Shaping a nanobody against elongation factor P

The surface this nanobody covers on elongation factor P, from Euphyllophyta, is made of strands and adjoining loops, with hydrophobic side chains lying among polar and acidic ones. All structures and binding outcomes here are computed predictions, not assay results.

Target sequence: MMEVLKTQHTQQGRGGATIQVELRDLQSGLKSTERFRTSEAIEKIYVETKGYTFLYIEGNTVFLMESDTFEQVEVSKDMFGNGAAYLTDGMALTGQVADGKLLAVSVPNRVTCKVIEAEPSFKGQTATPVYKRAVLENGQKIMVPTFVDAEDLIVVNTIDNSYVSRAKA

Starting nanobody: QVQLQESGGGLVQPGGSLRLSCAASGSISSRIVWGWYRQAPGKQREPVAISINPEALLYAEPVKGRFTISRDNAQNKVYLQMNSLKPEDTAVYYCWLRDLGTRPESWGQGTQVTVSS

Structure prediction before any mutation:
Amino acid sequence: MMEVLKTQHTQQGRGGATIQVELRDLQSGLKSTERFRTSEAIEKIYVETKGYTFLYIEGNTVFLMESDTFEQVEVSKDMFGNGAAYLTDGMALTGQVADGKLLAVSVPNRVTCKVIEAEPSFKGQTATPVYKRAVLENGQKIMVPTFVDAEDLIVVNTIDNSYVSRAKA
Amino acid sequence: QVQLQESGGGLVQPGGSLRLSCAASGSISSRIVWGWYRQAPGKQREPVAISINPEALLYAEPVKGRFTISRDNAQNKVYLQMNSLKPEDTAVYYCWLRDLGTRPESWGQGTQVTVSS
């Protein structure tokens, strides 16, 4: 399913006119460029953005509640990919809905996590290589700056599992 | 099965306050979603406030800022503090619970709230 970002109409000689379209995949976020003839039919769908709240996971099923209607819904854990590791009870999520069907849902791009283990840092030594292994409270393994220690709160990019910053206490 | 019993309804003037209470009995798991729905005469039952856990609370738009849901785990009770009441809040208020461990939902019998001058 694709979001249209830009269109550009191009006229060519006898081959007829075409439209160049820049698209974004709603699930992956990847951009692409496609070319359609002006006579070519495409399916247009209407997508709403709705809020959801995470309830819990059981097996491969993630249980959600729609925040406005309080309707309970179930989705595959696969819909979250590696982001499922960051789900916590009551977490607010954003979903894309068409025709009453939840098409996509994701965790926030940034979350605060507690570090439970970190490689030791040598005293007085810093700067040049700058990252070390750590384990987060959800079990995820991540590279962090050498000044990060166990019990610290950090902000993590859930898309690529990378360190963003220290969290404020 | 969980049994729910509401209390605290009554007649109040506009701008007034009421506190609803709901007691749960029976076998309850450690993970429950608990809250309040209401039904005005001739209307469909609608959600009011839901506690997913003590820190994750959802409120219907008409009641945000005026109503507060809370739990007392020691007494197996959930409360709805209703402030700044308006005539449109007049309804039968129902306690609702879903036990995520066993997944049945339960409803109370309802308590009447009437807001009128």
């Amino acid at each position: 399913m694709m979001e249209v970002l830009k269109t550009q109409h191009t006229q060519q000689g006898r081959g007829g006119a075409t439209i160049q379209v820049e698209l974004r995949d709603l699930q992956s976020g990847l951009k692409s460029t496609e070319r359609f003839r002006t006579s070519e039919a495409i399916e247009k769908i209407y997508v709403e953005t709705k809020g959801y709240t995470f309830l819990y996971i059981e097996g491969n099923t993630v249980f959600l509640m729609e925040s406005d209607t309080f309707e309970q819904v179930e989705v595959s854990k696969d819909m979250f990919g590696n982001g499922a590791a960051y789900l916590t009870d009551g977490m607010a999520l954003t979903g894309q809905v068409a025709d009453g069907k939840l098409l996509a849902v994701s965790v926030p791009n940034r979350v605060t996590c507690k570090v439970i283990e970190a490689e030791p840092s040598f005293k007085g030594q810093t700067a040049t290589p700058v990252y070390k292994r750590a384990v987060l409270e959800n079990g995820q393994k991540i590279m962090v700056p050498t000044f990060v220690d166990a019990e610290d709160l950090i902000v993590v990019n859930t898309i690529d599992n990378s360190y963003v910053s220290r969290a404020k206490a | 099965q969980v049994q729910l019993q509401e209390s605290g309804g009554g007649l109040v003037q506009p701008g007034g306050s009421l506190r609803l209470s709901c007691a749960a009995s029976g076998s309850i798991s450690s993970r429950i979603v608990w809250g309040w729905y209401r039904q005005a005469p001739g209307k469909q039952r609608e959600p009011v406030a839901i506690s997913i856990n003590p820190e994750a609370l959802l409120y219907a738009e008409p009641v945000k800022g005026r109503f507060t849901i809370s739990r007392d785990n020691a007494q197996n009770k959930v409360y709805l503090q209703m402030n700044s009441l308006k005539p449109e809040d007049t309804a039968v208020y129902y306690c609702w619970l879903r036990d995520l461990g066993t997944r049945p939902e339960s409803w109370g019998q309802g308590t009447q709230v009437t807001v009128s001058s």

Numbering runs sequentially along each chain, with no antibody scheme. Each round mutates the incumbent, the best binder so far, and is judged against it.

Does mutating isoleucine 50 to serine in CDR2 improve complementarity with the target?

Result: Yes, predicted binding improves, and Ser50 is carried forward. Isoleucine touches target Met65 and Phe70, serine only Phe70. However, binder Tyr37, Pro47 and Ile52 now reach target Phe70, Thr69 and Met65, respectively, although binder Arg31 loses its salt bridge to target Asp89. The smaller side chain may let its neighbours settle closer.

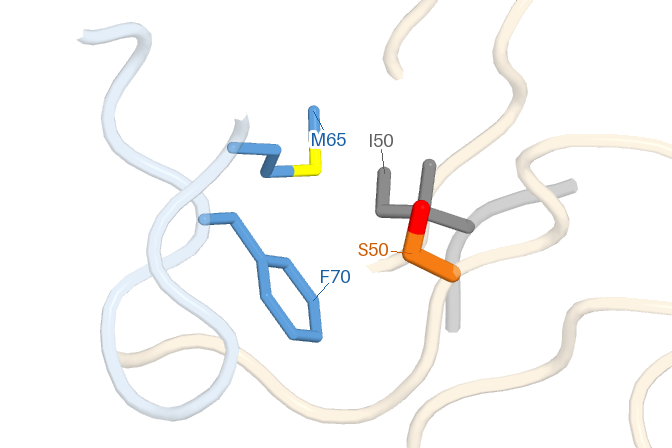
Isoleucine 50 to serine near target Met65 and Phe70, with the old side chain gray, the new one orange and target residues blue. The close-ups each come from a single predicted structure, whose polar contacts are dashed; the description keeps to bonds found in a majority of the models.

How do serine 50 to proline and, in CDR3, leucine 100 to histidine alter the interaction?

Result: The predicted interaction is greatly diminished. Ser50 rests against target Phe70, and Leu100 against target Leu55 and Tyr56, but the variant finds no reliable placement. Proline may distort the backbone, or histidine may be too polar; the pair cannot be separated.

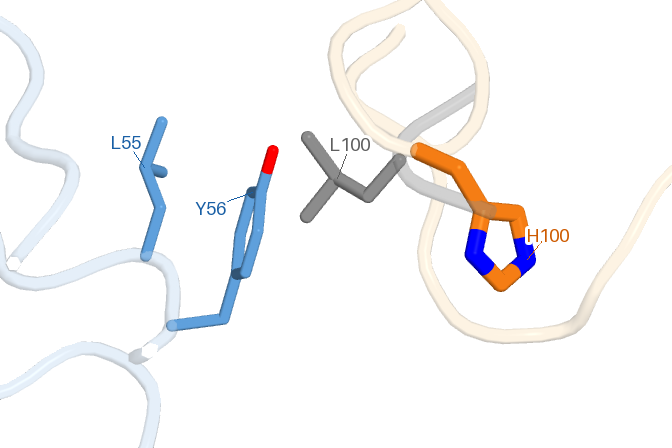
Leucine 100 to histidine near target Leu55 and Tyr56, with the variant laid onto the earlier pose.

Tell me, does leucine 58 to phenylalanine in CDR2 compromise binding?

Result: Yes, severely, by prediction. Leucine lies against target Ser67 and Phe70, whereas the variant cannot be positioned with confidence. Both side chains are hydrophobic, so shape is the likelier problem.

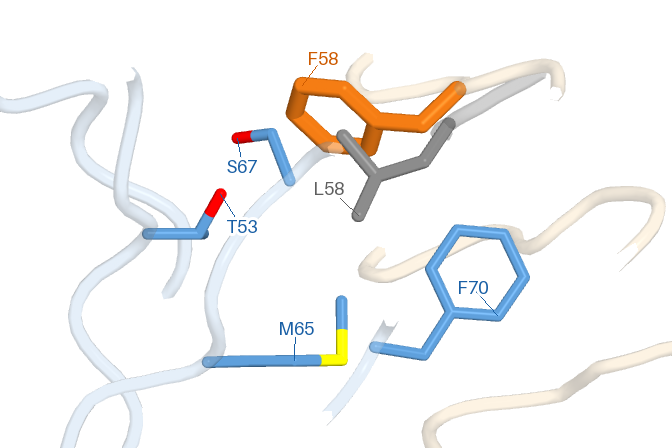
Leucine 58 to phenylalanine near target Thr53, Met65, Ser67 and Phe70.

Does leucine 58 to tyrosine undermine what the incumbent does well?

Result: Yes, modelled binding worsens. Tyrosine keeps target Ser67 and hydrogen-bonds to target Thr53, while binder Asn53 gains a hydrogen bond to target Asp89. The contact with target Phe70 disappears, and the new bonds apparently cannot make up for leucine's fit.

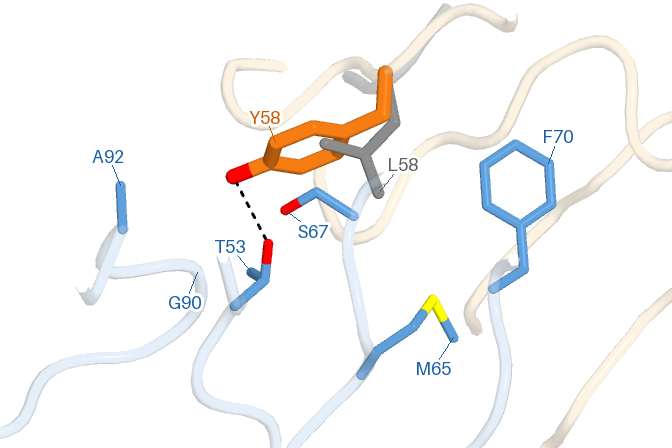
Leucine 58 to tyrosine near target Thr53, Met65, Ser67 and Phe70.

Do asparagine 53 to threonine in CDR2 and arginine 103 to histidine in CDR3 weaken or strengthen the grip?

Result: They strengthen the predicted grip, and both are kept. Binder Thr53 settles against target Asp89, which asparagine only grazes. His103 trades arginine's salt bridge with target Glu58 for hydrogen bonds to that residue and target Tyr56. Binder Arg31 leaves Tyr56 and regains its Asp89 salt bridge, and binder Leu58 reaches target Met65. Either mutation could be responsible.

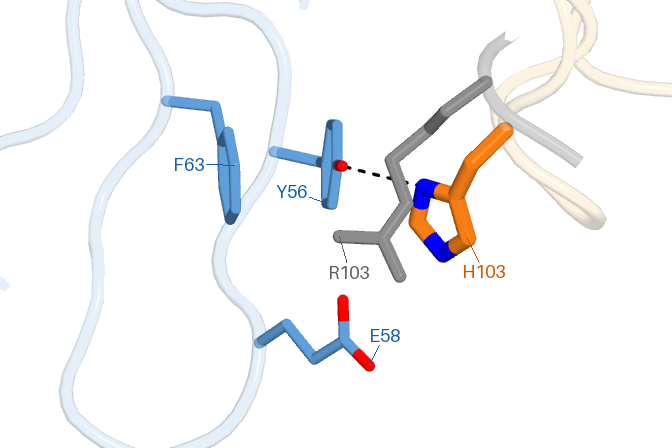
Arginine 103 to histidine near target Tyr56, Glu58 and Phe63.

Which better describes the leucine 58 to glycine variant, a stronger binder than the incumbent or a weaker one?

Result: A much weaker one, as computed. Leucine spans target Met65, Ser67 and Phe70, while glycine scarcely reaches Phe70. Removing the side chain probably leaves this largely hydrophobic patch unfilled.

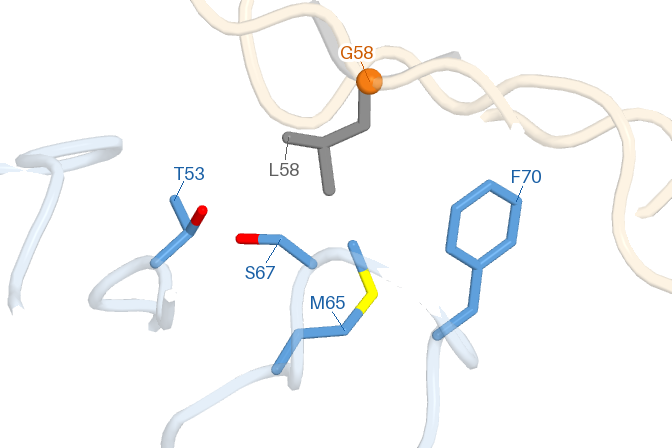
Leucine 58 to glycine near target Met65, Ser67 and Phe70.

Do isoleucine 52 to serine, threonine 53 to leucine and alanine 56 to serine, all in CDR2, improve complementarity?

Result: No, predicted binding worsens sharply. Binder Ile52 covers target Thr53, Leu55, Met65 and Gly90; serine merely brushes that threonine. Binder positions 53 and 56 loosen from target Asp89 and Gly90, and the binder's Arg31 salt bridge breaks. Lost hydrophobic bulk at 52 is a plausible cause, though not an isolated one.

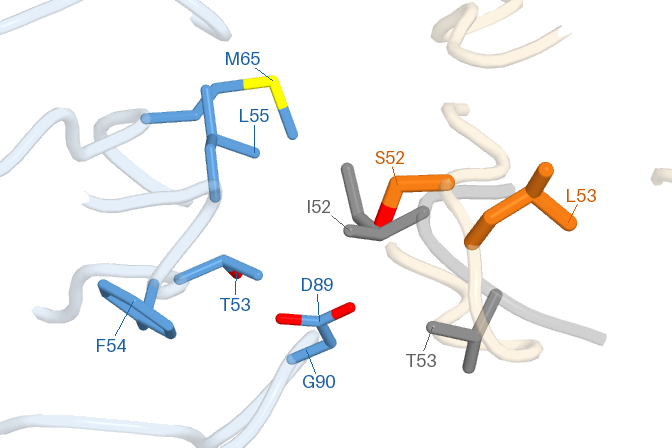
Isoleucine 52 to serine and threonine 53 to leucine near target Thr53, Leu55, Met65, Asp89 and Gly90.

How do serine 50 to valine, leucine 58 to proline and leucine 100 to valine alter the interaction?

Result: The modelled interaction is greatly diminished. Val50 still meets target Phe70, and Val100 adds target Leu55 to Tyr56. Pro58 retains Phe70 but gives up target Met65 and Ser67, and binder Trp96 also loses Met65. Uncovering that methionine may contribute.

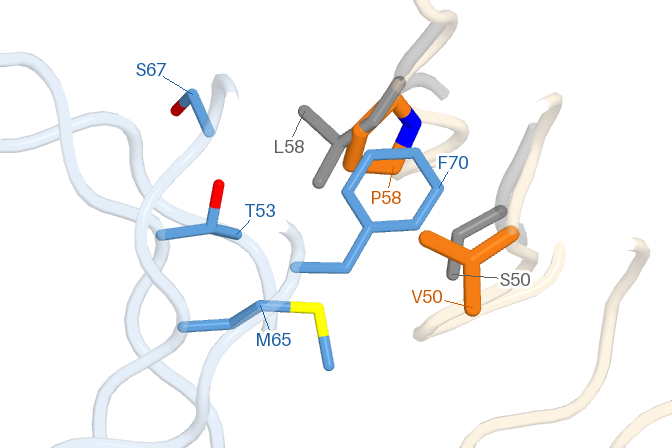
Leucine 58 to proline and serine 50 to valine near target Met65, Ser67 and Phe70.

Tell me whether isoleucine 52 to asparagine, arginine 98 to serine and leucine 100 to glutamine compromise binding.

Result: Yes, predicted binding is badly compromised. No dependable pose emerges. The mutations remove the hydrophobic side chains at binder 52 and 100, along with the arginine that hydrogen-bonds to target Tyr56 and Gln72. Polar replacements probably suit the hydrophobic contacts poorly, but individual blame is unclear.

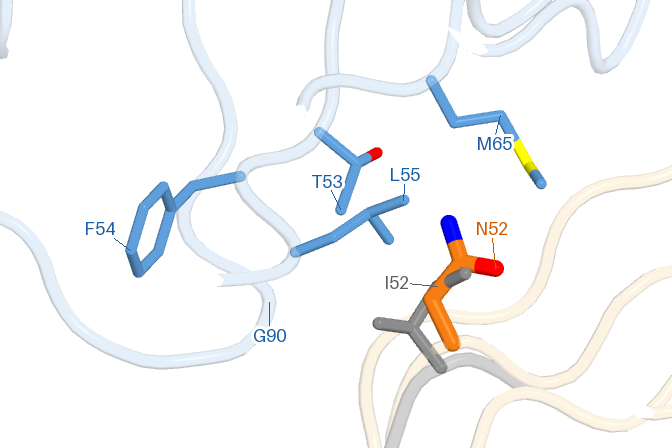
Isoleucine 52 to asparagine near target Thr53, Leu55, Met65 and Gly90.

Does valine 33 to leucine in CDR1 undermine the incumbent?

Result: No, it keeps pace in the prediction, and the incumbent stays. The longer leucine presses on target Leu55, which valine hardly reaches. Meanwhile binder Ile52 and Trp96 lose target Met65, and binder Pro47 loses target Thr69, so gains and losses may cancel.

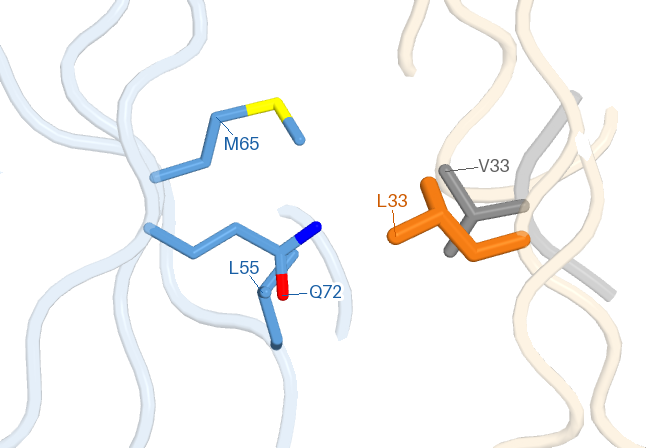
Valine 33 to leucine near target Leu55, Met65 and Gln72.

Would you say isoleucine 52 to threonine and leucine 58 to phenylalanine weaken or strengthen the grip?

Result: They greatly weaken the expected grip. Binder Thr52 keeps target Thr53 and Gly90 but drops Leu55 and Met65. Phe58 exchanges target Met65 for Asp68, and binder Trp96 loses Met65 too. Phenylalanine already fares badly alone, so threonine's share is uncertain.

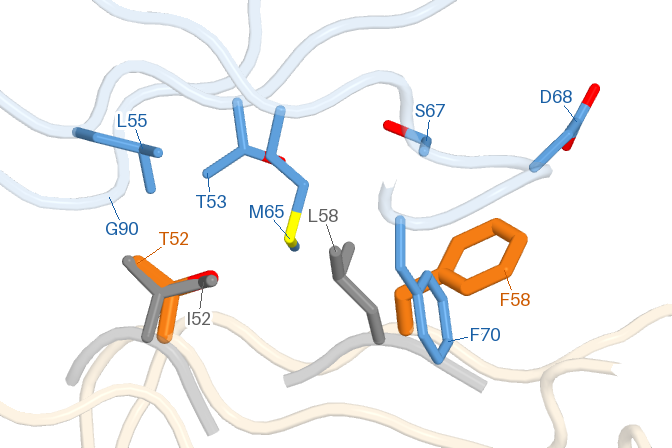
Isoleucine 52 to threonine and leucine 58 to phenylalanine near target Leu55, Met65, Asp68 and Phe70.

With arginine 98 to leucine, glycine 101 to asparagine and glutamate 105 to glutamine in CDR3, is the binder stronger or weaker?

Result: Stronger, as predicted, and all three are carried forward. Arg98's hydrogen bonds to target Tyr56 and Gln72 go, as does Glu105's to Gln72. The replacements make only glancing contact, and position 101 has no steady partner before or after. Binder His103 adds packing against target Glu58, but the contacts do not really explain the gain.

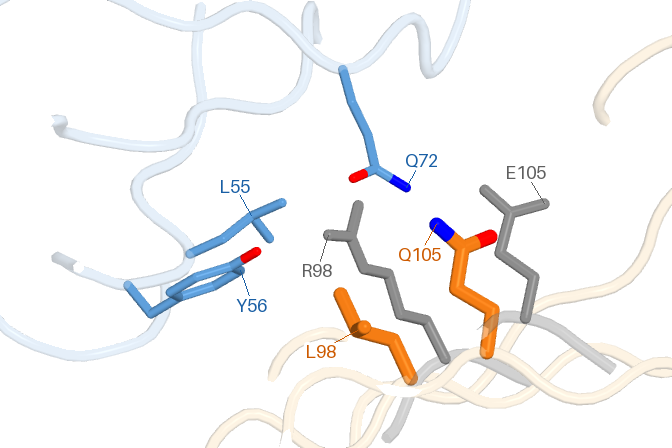
Arginine 98 to leucine and glutamate 105 to glutamine near target Leu55, Tyr56 and Gln72.

Do serine 50 to isoleucine, leucine 100 to tyrosine and histidine 103 to phenylalanine improve complementarity?

Result: No, computed binding worsens. Tyr100 extends beyond target Leu55 to Tyr56 and Phe63, but Phe103, unable to replace histidine's hydrogen bond, loses target Glu58 and Tyr56. Ile50 regains target Met65 while binder Tyr37 and Pro47 lose their first-round gains. Either setback could outweigh the extra packing.

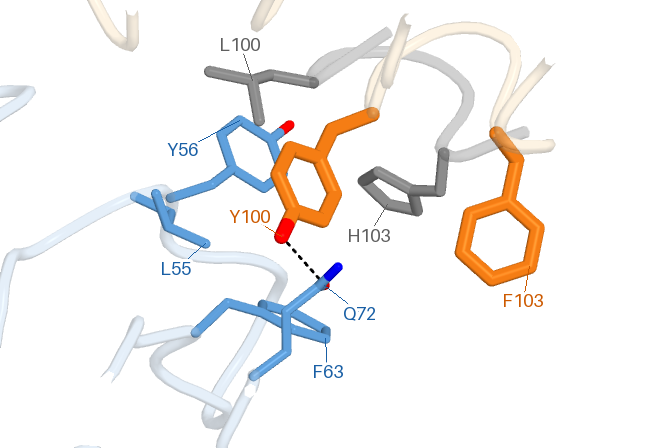
Leucine 100 to tyrosine and histidine 103 to phenylalanine near target Leu55, Tyr56 and Phe63, with the old binder laid onto the new pose.

How does leucine 58 to tyrosine alter the interaction in the present incumbent?

Result: The predicted interaction is diminished. Tyrosine again hydrogen-bonds to target Thr53, this time keeping Phe70 but losing Met65, which binder Ile52 picks up. Losing Phe70 therefore cannot be the whole explanation; the ring probably fits this patch less well than leucine.

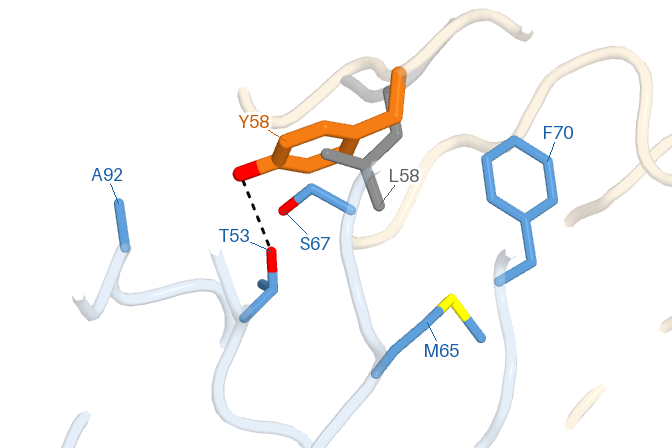
Leucine 58 to tyrosine near target Thr53, Met65, Ser67 and Phe70.

Tell me if arginine 31 to tyrosine in CDR1 and leucine 58 to isoleucine compromise binding.

Result: Yes, heavily, in the model. Uncharged Tyr31 cannot form the salt bridge to target Asp89. Ile58, branched nearer the backbone than leucine, holds target Ser67 and Phe70 but misses Met65. Binder Leu100 also slips off target Leu55. Both mutations may contribute.

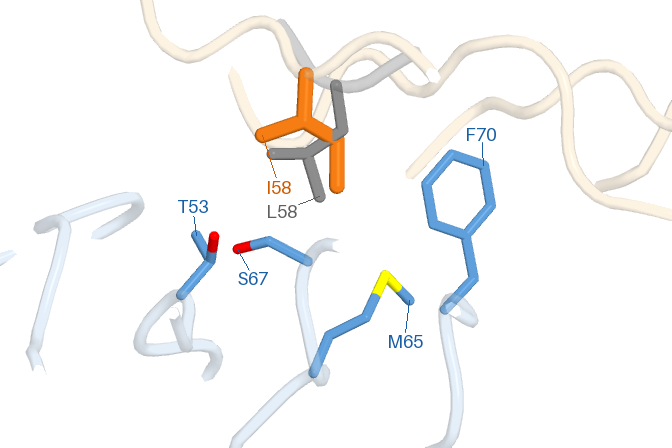
Leucine 58 to isoleucine near target Met65, Ser67 and Phe70.

Do tyrosine 59 to phenylalanine in CDR2 and leucine 100 to isoleucine undermine the incumbent?

Result: No, predicted binding keeps pace, and neither is adopted. Either ring at binder 59 only skims target Phe70, while position 100 shifts from target Leu55 to Tyr56, apparently an even trade.

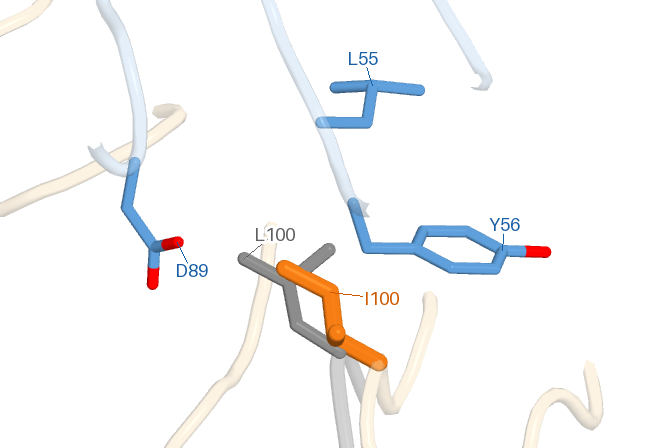
Leucine 100 to isoleucine near target Leu55 and Tyr56.

The best design overall comes from round twelve and carries Ser50, Thr53, Leu98, Asn101, His103 and Gln105. It is predicted to bind far better than the start, with moderate confidence in the modelled interface.

Final nanobody: QVQLQESGGGLVQPGGSLRLSCAASGSISSRIVWGWYRQAPGKQREPVASSITPEALLYAEPVKGRFTISRDNAQNKVYLQMNSLKPEDTAVYYCWLLDLNTHPQSWGQGTQVTVSS

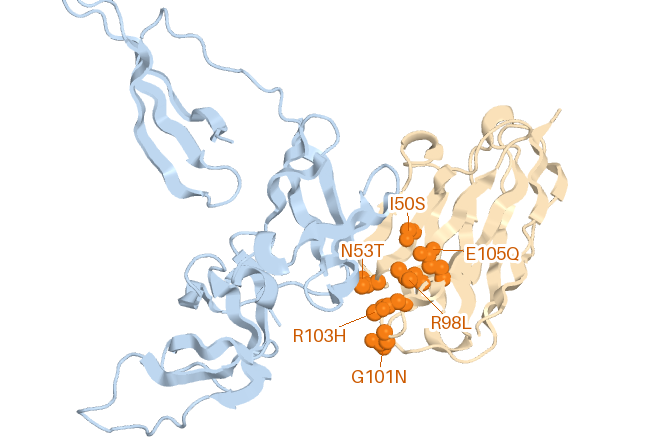
The final complex, with the target pale blue, the binder pale orange and side chains that differ from the start as orange spheres.

So what does this target want? The predictions favor well-fitted hydrophobic cover of its Leu55, Met65 and Phe70. Leucine at binder 58 has the clearest support, since every variant replacing it fares worse. A small serine at 50 seems to let binder Tyr37 and Pro47 close in, while binder Trp96 meets Met65. With less direct evidence, the predictions favor isoleucine at binder 52 and leucine or isoleucine at 100.

At the acidic spots, the favored design sets binder Arg31 and Thr53 against target Asp89, and a hydrogen-bonding histidine at 103 against target Glu58, though none is tested alone. Hydrogen bonds to target Gln72 appear dispensable. The predictions argue against rings or glycine at binder 58 and, more tentatively, against polar residues at 52 and 100 or proline at 50 and 58.